# Reading a nanobody interface with YceD

The target was YceD, the large ribosomal RNA subunit accumulation protein, from Vibrionaceae. Its site combined a short strand and neighbouring loops, rich in acidic residues, with a helical surface bearing both acidic and hydrophobic side chains.

Target sequence: MQKVKIPRTVDPIKAAQKRLDYDGIIQVDLFKRLEETVGGVKCDADVSLSFGFDEQRLVVISGKASIEVDLQCQRCNEVFPHRCDVDFTYTPNLGKKSEDAPESYDLVDRNEYGEVDLIQLVEDEFIIGLPQVAMHDQSDCRVDSDNMVFGDIPDEVPEDKPNPFDVLKSLKR

Starting nanobody (VHH): DVQLVESGGGLVQPGGSLRLSCAASESTFSIRAMAWYRQGPGEQRELVAVISSKGRTAYADSVKGRFTISRDNAKNMVYLLMSNLRPEDTAVYYCNRLSGGPWGQGTQVTVSS

Computed backbone of the complex, before any changes:
């Protein structure tokens, strides 16, 4: 069972007329903006996209995508994997009719050839879908359940924690 | 006009607050996810906050709980409310589309005792 690569661009009107469905991947190295925003992008994205028309005859791009990234836990400062799952509904900007789209649709612009950049759209959704507070499960976080109670001198909050990316806070404290 | 003009920066003490504004050209604003970025001295420009065309938001870890992005599509404005400012928030702040594009002049925020 082979997954197809999601094309970078598509004519959204023709895709909707053909009722195209993609179930495929976007290669991890295409997510440059996401990579700069998180601690690392760990895998190719799994992406499902459907094109069609809604009851108002608007072109609709419906999608789901998932990817694994590294985030830094705000409680213990350790890097941990996070699965980012997004669901989204877009309508391309086709003029005044698109301005009346339902509140549940986001708008996406078209390039000079009338096409939507699907890679950019999915990457935007992953960036928007990042958690506002990055913490791993409390059971995996070593700050509260660990050894400070059992004998050693309490010390600083974990300000000098090892970080695989050498991303210590500038904690020369 | 597809220009972005940032304003509202200034000098503030640690713990203080500022509200940045971004004025955008009227024809493209309402359909785009918008973002604030910042660039500190000698650093690369980094994403700070994002807001979708319909108001969904996300924030960089370093500013979560302290910064709030909002938009007014009728006025073509994006705002960044910054609270509990720290010296490491010192940077030139820029707004832009999340997808990128030409940069404005930015607005300087300096947090210093």
């Amino acid at each position: 069972m082979q997954k197809v690569k999601i094309p970078r661009t598509v004519d959204p009107i023709k895709a909707a007329q053909k009722r195209l469905d993609y179930d495929g991947i976007i290669q991890v190295d295409l997510f440059k903006r996401l990579e700069e925003t998180v601690g690392g992008v760990k895998c190719d994205a799994d992406v499902s996209l459907s094109f069609g028309f809604d009851e108002q005859r608007l072109v609709v791009i419906s999608g789901k995508a998932s990817i694994e990234v590294d985030l830094q836990c705000q409680r213990c400062n350790e890097v941990f994997p996070h699965r980012c799952d997004v669901d989204f509904t877009y309508t391309p900007n086709l003029g005044k009719k698109s301005e009346d789209a339902p509140e549940s649709y986001d708008l996406v612009d078209r390039n000079e050839y009338g096409e939507v950049d699907l890679i950019q759209l999915v990457e935007d959704e992953f960036i928007i879908g990042l958690p506002q507070v990055a913490m791993h499960d409390q059971s995996d976080c070593r700050v509260d359940s660990d050894n400070m109670v059992f004998g050693d001198i309490p010390d600083e909050v974990p300000e000098d924690k090892p970080n695989p990316f050498d991303v210590l806070k500038s904690l020369k404290r | 006009d597809v220009q972005l003009v940032e304003s509202g920066g200034g000098l503030v003490q640690p713990g203080g607050s500022l509200r940045l504004s971004c004025a955008a050209s009227e024809s493209t604003f309402s359909i785009r996810a918008m973002a604030w970025y910042r660039q500190g001295p000698g650093e690369q420009r980094e994403l700070v906050a994002v807001i979708s065309s319909k108001g969904r938001t996300a924030y960089a870890d370093s500013v979560k709980g302290r910064f709030t992005i909002s938009r007014d599509n009728a006025k073509n404005m994006v705002y960044l409310l910054m609270s509990n400012l720290r010296p490491e928030d010192t940077a030139v702040y820029y707004c832009n589309r999340l997808s990128g594009g030409p940069w404005g002049q930015g607005t300087q925020v300096t947090v210093s005792s």

All structures and binding effects described here were predicted by computation, and none was measured in an experiment. Residues are numbered sequentially along each chain, without an antibody numbering scheme.

At the start, the binder's CDR1 lay against target L107 and D109, CDR2 reached from target D106 to I128 and Q132, and CDR3 rested on the target helix around D124. Each mutant was built on and compared with the reference, the best design up to that point.

## The acidic strand and its neighbours

The mutant R32Y+L98I was predicted to bind far worse than the starting design. Binder R32 had formed a salt bridge with target D109, while binder L98 had nestled against target D124, I127 and I128. The mutant could not be placed reliably, and the effects of losing the charge and reshaping the leucine could not be separated.

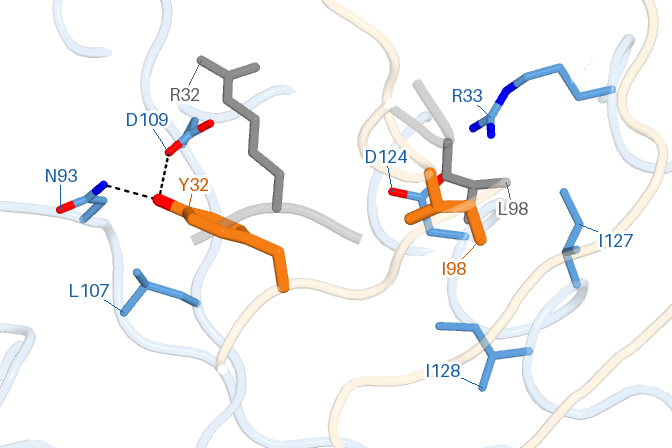
L98I and R32Y are shown with target D109, D124, I127 and I128, with old side chains gray, new ones orange and target residues blue. Each close-up shows one of several predicted models, with close polar atoms joined by dashes; only those that persist from model to model count as bonds in the text.

With S53Y+R56K, computed binding went down sharply. Binder S53 had hydrogen-bonded to target D106 and the L107 backbone, and binder R56 had paired with target D106 and E125. Lysine may have spanned those carboxylates less well than arginine's broad guanidinium group, but no dependable structure emerged to check this.

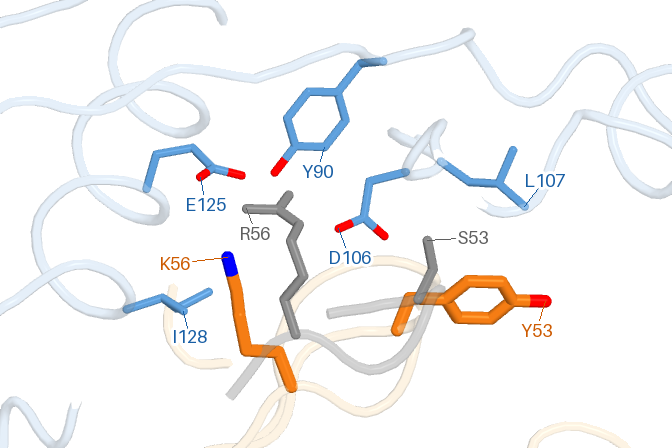
R56K and S53Y appear beside target Y90, D106, L107, E125 and I128.

K54R+A58N was predicted to bind better and became the reference. Binder R54 kept the lysine's main-chain hydrogen bond to target D106, gave up contact with E103 and added a bond to the Y105 backbone. Where binder A58 had simply touched target I128, N58 hydrogen-bonded to the backbone of I128 and L130. Satisfying exposed backbone groups plausibly helped, though either mutation could have supplied the gain.

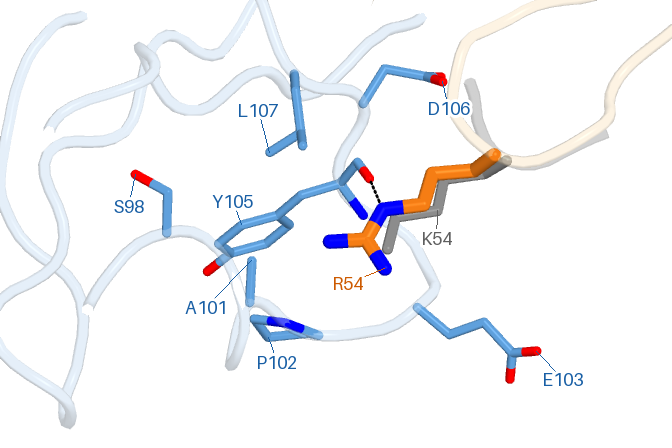
K54R is shown among target A101, P102, E103, Y105 and D106.

R54Y sent computed binding far down. The tyrosine leaned on target E103 and S104 and retained the main-chain bond to D106, but the bond to Y105 disappeared. So did binder R32's salt bridge and binder I31's contact with target L107, suggesting that a ring here also unsettled CDR1.

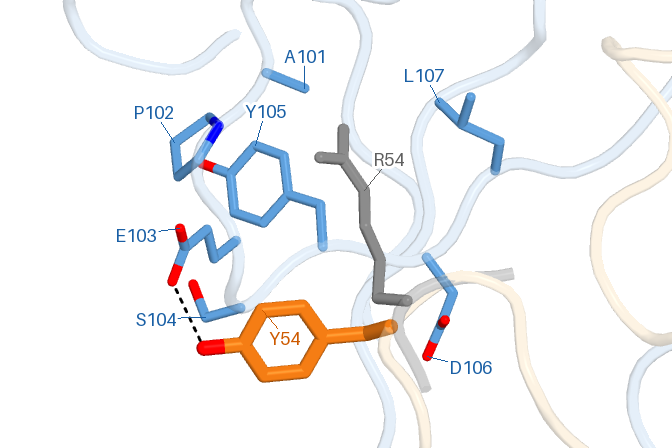
R54Y is drawn with target E103, S104, Y105 and D106.

## The helical surface and flanking contacts

R32Y+L98N was predicted to bind much worse, with no trustworthy placement on the target. It removed the positive partner of target D109 and put a polar amide where leucine had covered target I127 and I128. Either loss could have been costly.

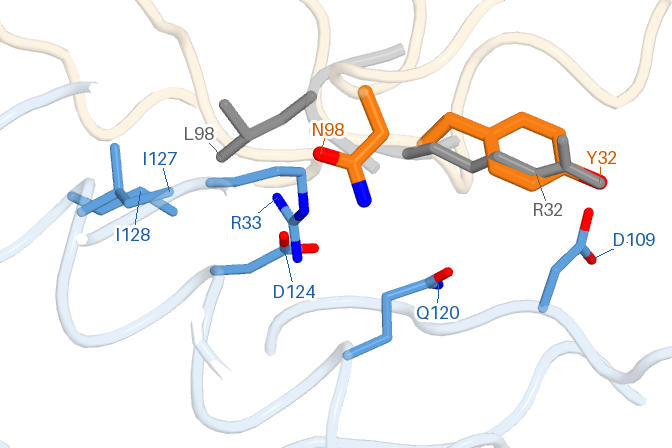
L98N and R32Y, laid onto the reference pose, are shown with target D109, D124, I127 and I128.

For T28L+N58D, computed binding went down steeply, and the arrangement of the complex was uncertain. Binder T28 had only grazed target D109, whereas binder N58 had bonded to the target backbone. Aspartate lacks asparagine's hydrogen-bond donor and brings negative charge to an acidic site, making it a plausible but unproven cause.

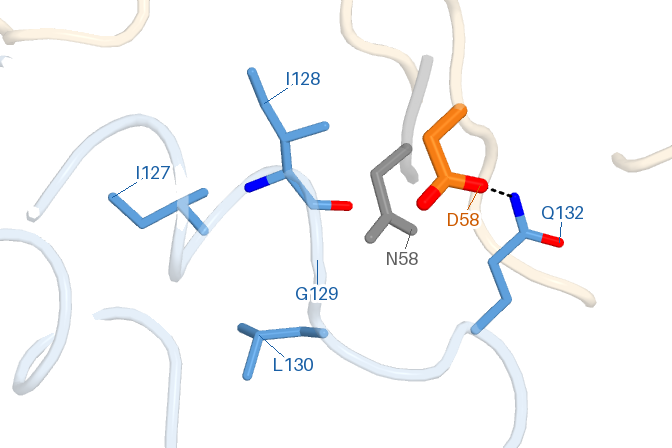
N58D appears next to target I128, G129 and L130.

The single mutation L98V was predicted to make binding worse. Valine preserved the main-chain bond to target R33 and the contacts with D124 and I127, but no longer reached I128. The binder shifted, bringing its A33 onto target I128 while its R56 left that residue and its R54 lost the bond to target Y105. Leucine's extra length apparently helped seat the wider interface.

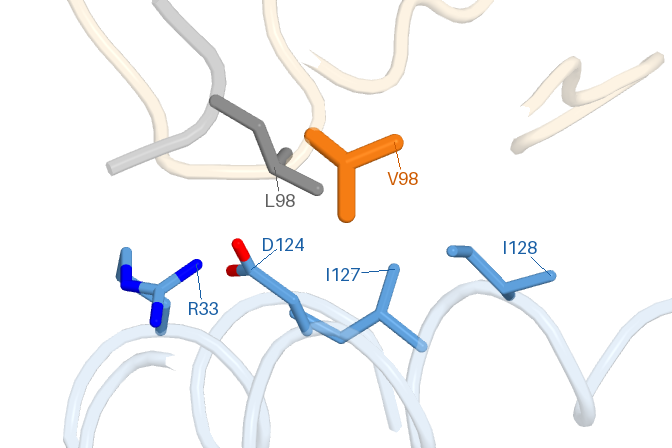
L98V is shown against target R33, D124, I127 and I128.

## CDR1 and CDR2 along the strand

With I31S, computed binding went up, and the mutation was carried forward. Isoleucine had rested against target N93, L107 and D109. Serine kept those neighbours, also touched V108 and hydrogen-bonded to N93 and D109. These polar partners probably suited the hydroxyl well enough to outweigh a lost bond between binder K64 and the target Q132 backbone.

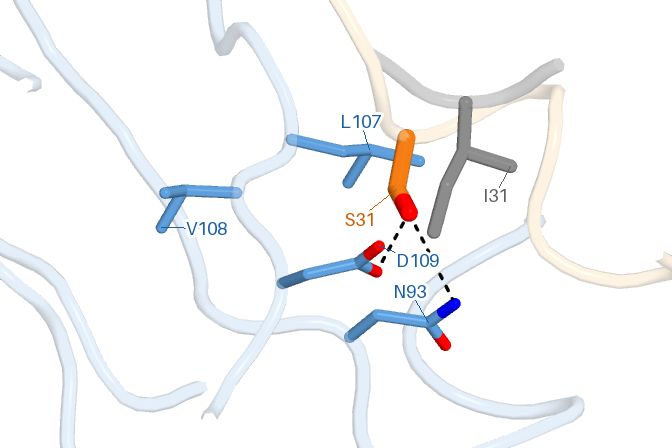
I31S is drawn with target N93, L107, V108 and D109.

R54K+N58G was predicted to bind worse. The lysine bonded to the backbone of target A101 instead of Y105, while glycine lost the asparagine's bonds to target I128 and L130. The binder moved, also breaking bonds from its T57 to target Q132 and its D61 to target Q74. Weaker anchoring of CDR2 was a likely explanation.

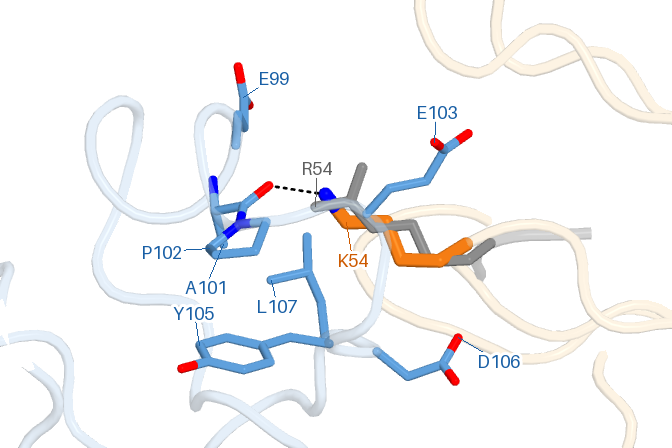
R54K appears alongside target A101, Y105 and D106.

Computed binding went up with S30N+S31F+S53Y, which became the new reference. Binder F31 gave up the serine's hydrogen bonds but extended to target S98 and E99, and its main chain bonded to that of target D109. Binder Y53 lay against target L107 with a main-chain bond to D106, while binder N30 stayed at the fringe. Binder R56 also gained a bond to target Y90. The phenylalanine's broad contact may have helped, but it was not tested alone.

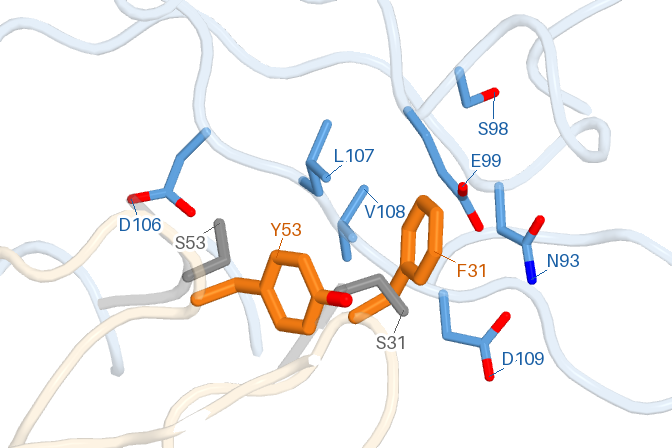
S31F and S53Y are shown with target N93, S98, E99, D106, L107 and D109.

R32Y+R54H+L98R was predicted to bind far worse and yielded no credible complex. In the reference, binder R54 now bonded to the backbone of target A101, P102 and Y105, a span histidine was unlikely to match. The mutant also removed target D109's salt-bridge partner and put a charge where binder L98 had met the target isoleucines.

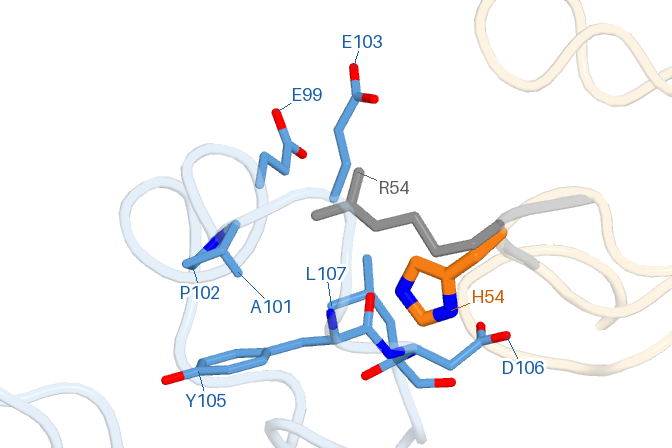
R54H, overlaid on the reference pose, is drawn with target A101, P102, Y105 and D106.

Y53M left computed binding essentially unchanged, so tyrosine stayed. Methionine made the same main-chain bond to target D106 and likewise covered L107. Neither the ring nor its hydroxyl seemed necessary for that job.

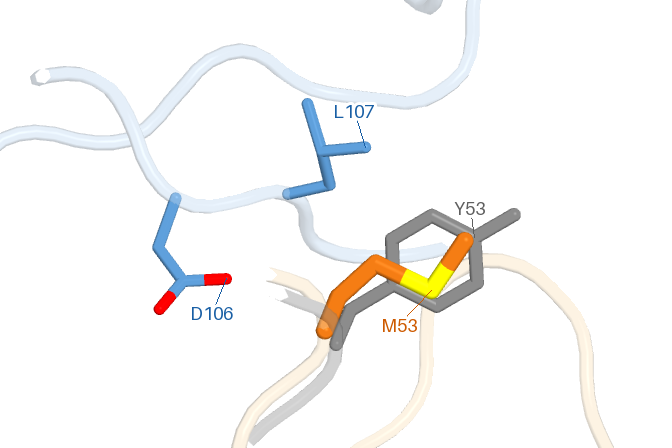
Y53M is shown beside target D106 and L107.

## Across the loop, strand and helix

R32L+R54N+L98Q drove computed binding far down and left the binder's position unresolved. It removed the arginines that had engaged target D109 and the A101 to Y105 loop, and made the side chain facing target I127 and I128 polar. The damage could not be assigned to any one mutation.

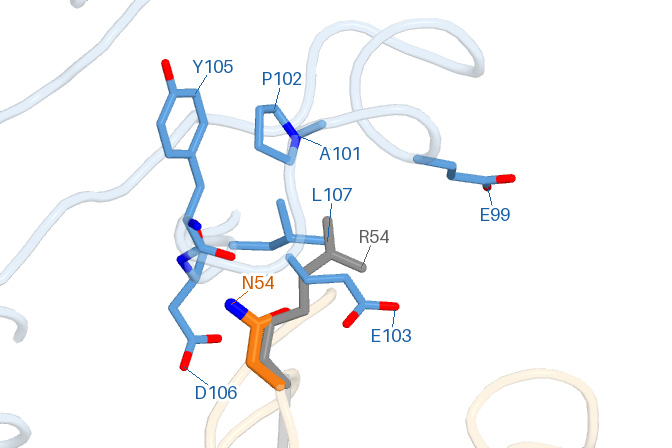
R54N, placed on the reference pose, appears with target A101, P102, Y105 and D106.

R56K+L98F was predicted to bind much worse. Binder K56 kept the salt bridge to target E125 but lost the arginine's contacts with Y90, D106 and I128. Binder F98, despite its size, also missed target I128, and binder Y53 lost its bond to target D106. The geometry of these side chains appeared to matter beyond their charge or hydrophobicity.

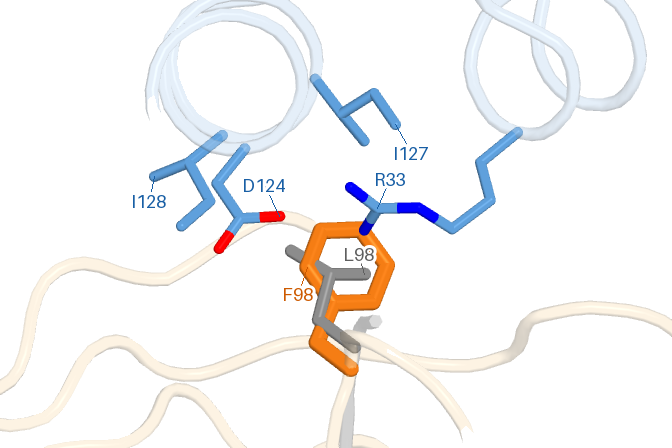
L98F is drawn against target R33, D124, I127 and I128.

With R54F+T57I+L98Q, computed binding went down heavily, and no reliable structure resulted. The phenylalanine side chain could not replace binder R54's hydrogen bonds, and glutamine was probably a poor partner for the target isoleucines. Binder T57 had bonded to target Q132 through its main chain, so its replacement had no obvious consequence.

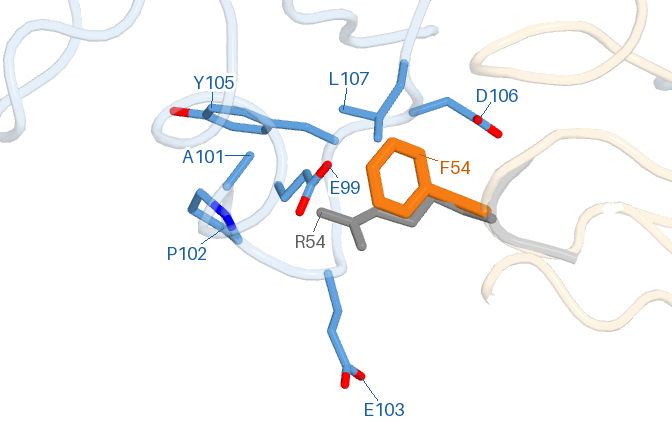
R54F, superimposed on the reference pose, is shown with target A101, P102, Y105 and D106.

F31L+S99R was predicted to bind far worse. Binder L31 lost the reach to target S98 and E99 and the main-chain bond to D109. Binder R99 kept the serine's contact with target Q120 and gained a salt bridge to D124, but came close to the positive target R33, and the binder shifted. Lost packing, repulsion or both may have outweighed the new ion pair.

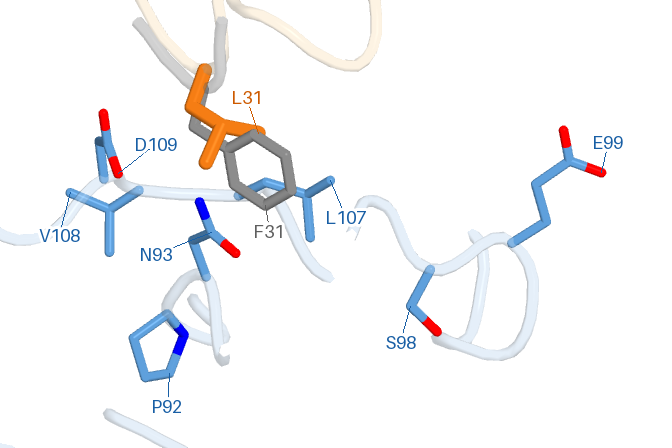
F31L appears among target N93, S98, E99, L107 and D109.

R54M alone brought computed binding far down. Methionine still touched target D106 and L107 and kept the main-chain bond to D106, but the bonds to the A101, P102 and Y105 backbone vanished. The binder moved, and its F31 left target S98. This suggested that arginine's polar tip supplied something a long, flexible side chain alone could not.

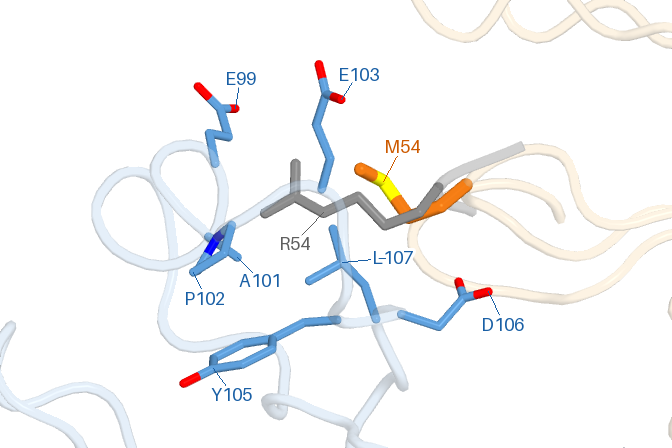
R54M is drawn with target A101, P102, Y105, D106 and L107.

F31R+N58Y was predicted to bind much worse. In a rearranged complex, binder R31 abandoned most of the phenylalanine's contacts for the backbone of target A101, P102 and Y105. Binder Y58 bonded to the backbone of target T37 instead of I128 and L130. Although binder R54 gained a salt bridge to target D106, binder S52 lost its bond there and binder V50 left target I128. The new contacts apparently did not repay the old.

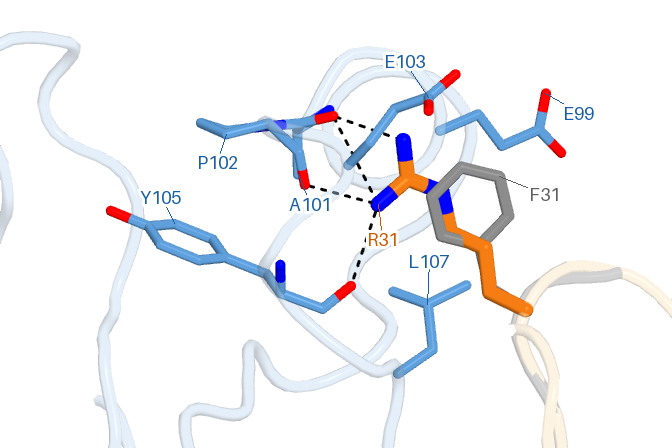
F31R is shown with target A101, P102, Y105 and L107, with the old binder laid onto the new pose.

## The whole interface

The best design was the reference established by S30N+S31F+S53Y. Relative to the start it carried S30N+I31F+S53Y+K54R+A58N, and it was predicted to bind far better, with a confidently modelled interface.

Final sequence: DVQLVESGGGLVQPGGSLRLSCAASESTFNFRAMAWYRQGPGEQRELVAVISYRGRTNYADSVKGRFTISRDNAKNMVYLLMSNLRPEDTAVYYCNRLSGGPWGQGTQVTVSS

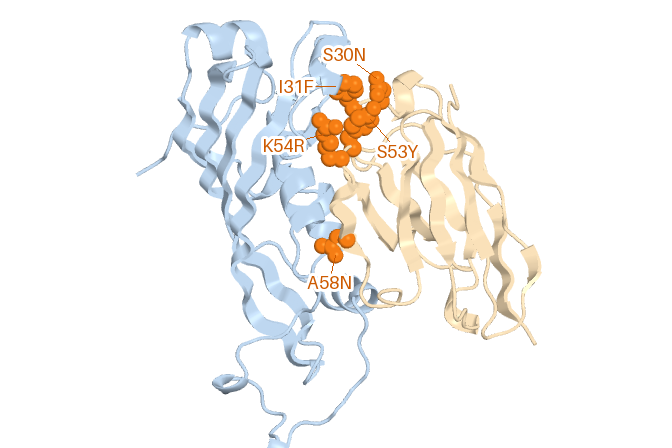
The whole final complex is shown with the target pale blue, the binder pale orange and side chains that differ from the start as orange spheres.

Along the acidic strand and its loop, the predictions favored binder arginines: R32 for target D109, R56 for target D106 and E125, and R54 for the target backbone at A101, P102 and Y105. Only R54 was probed by single mutations, making it the best supported. Around target I128, they favored leucine at binder position 98 and a neutral hydrogen-bond donor, asparagine, at 58.

Binder position 31 did well with either a small hydroxyl that bonded to target N93 and D109 or, alongside other mutations, a phenyl ring that reached target S98 and E99. Binder position 53 accepted tyrosine or methionine over target L107.

The predictions argued against aromatic or nonpolar replacements for binder R54 and against shortening binder L98. With less certainty, since the mutations came in combinations, they also disfavored neutralising binder R32, exchanging binder R56 for lysine, placing aspartate, glycine or tyrosine at 58, and making 98 polar or aromatic.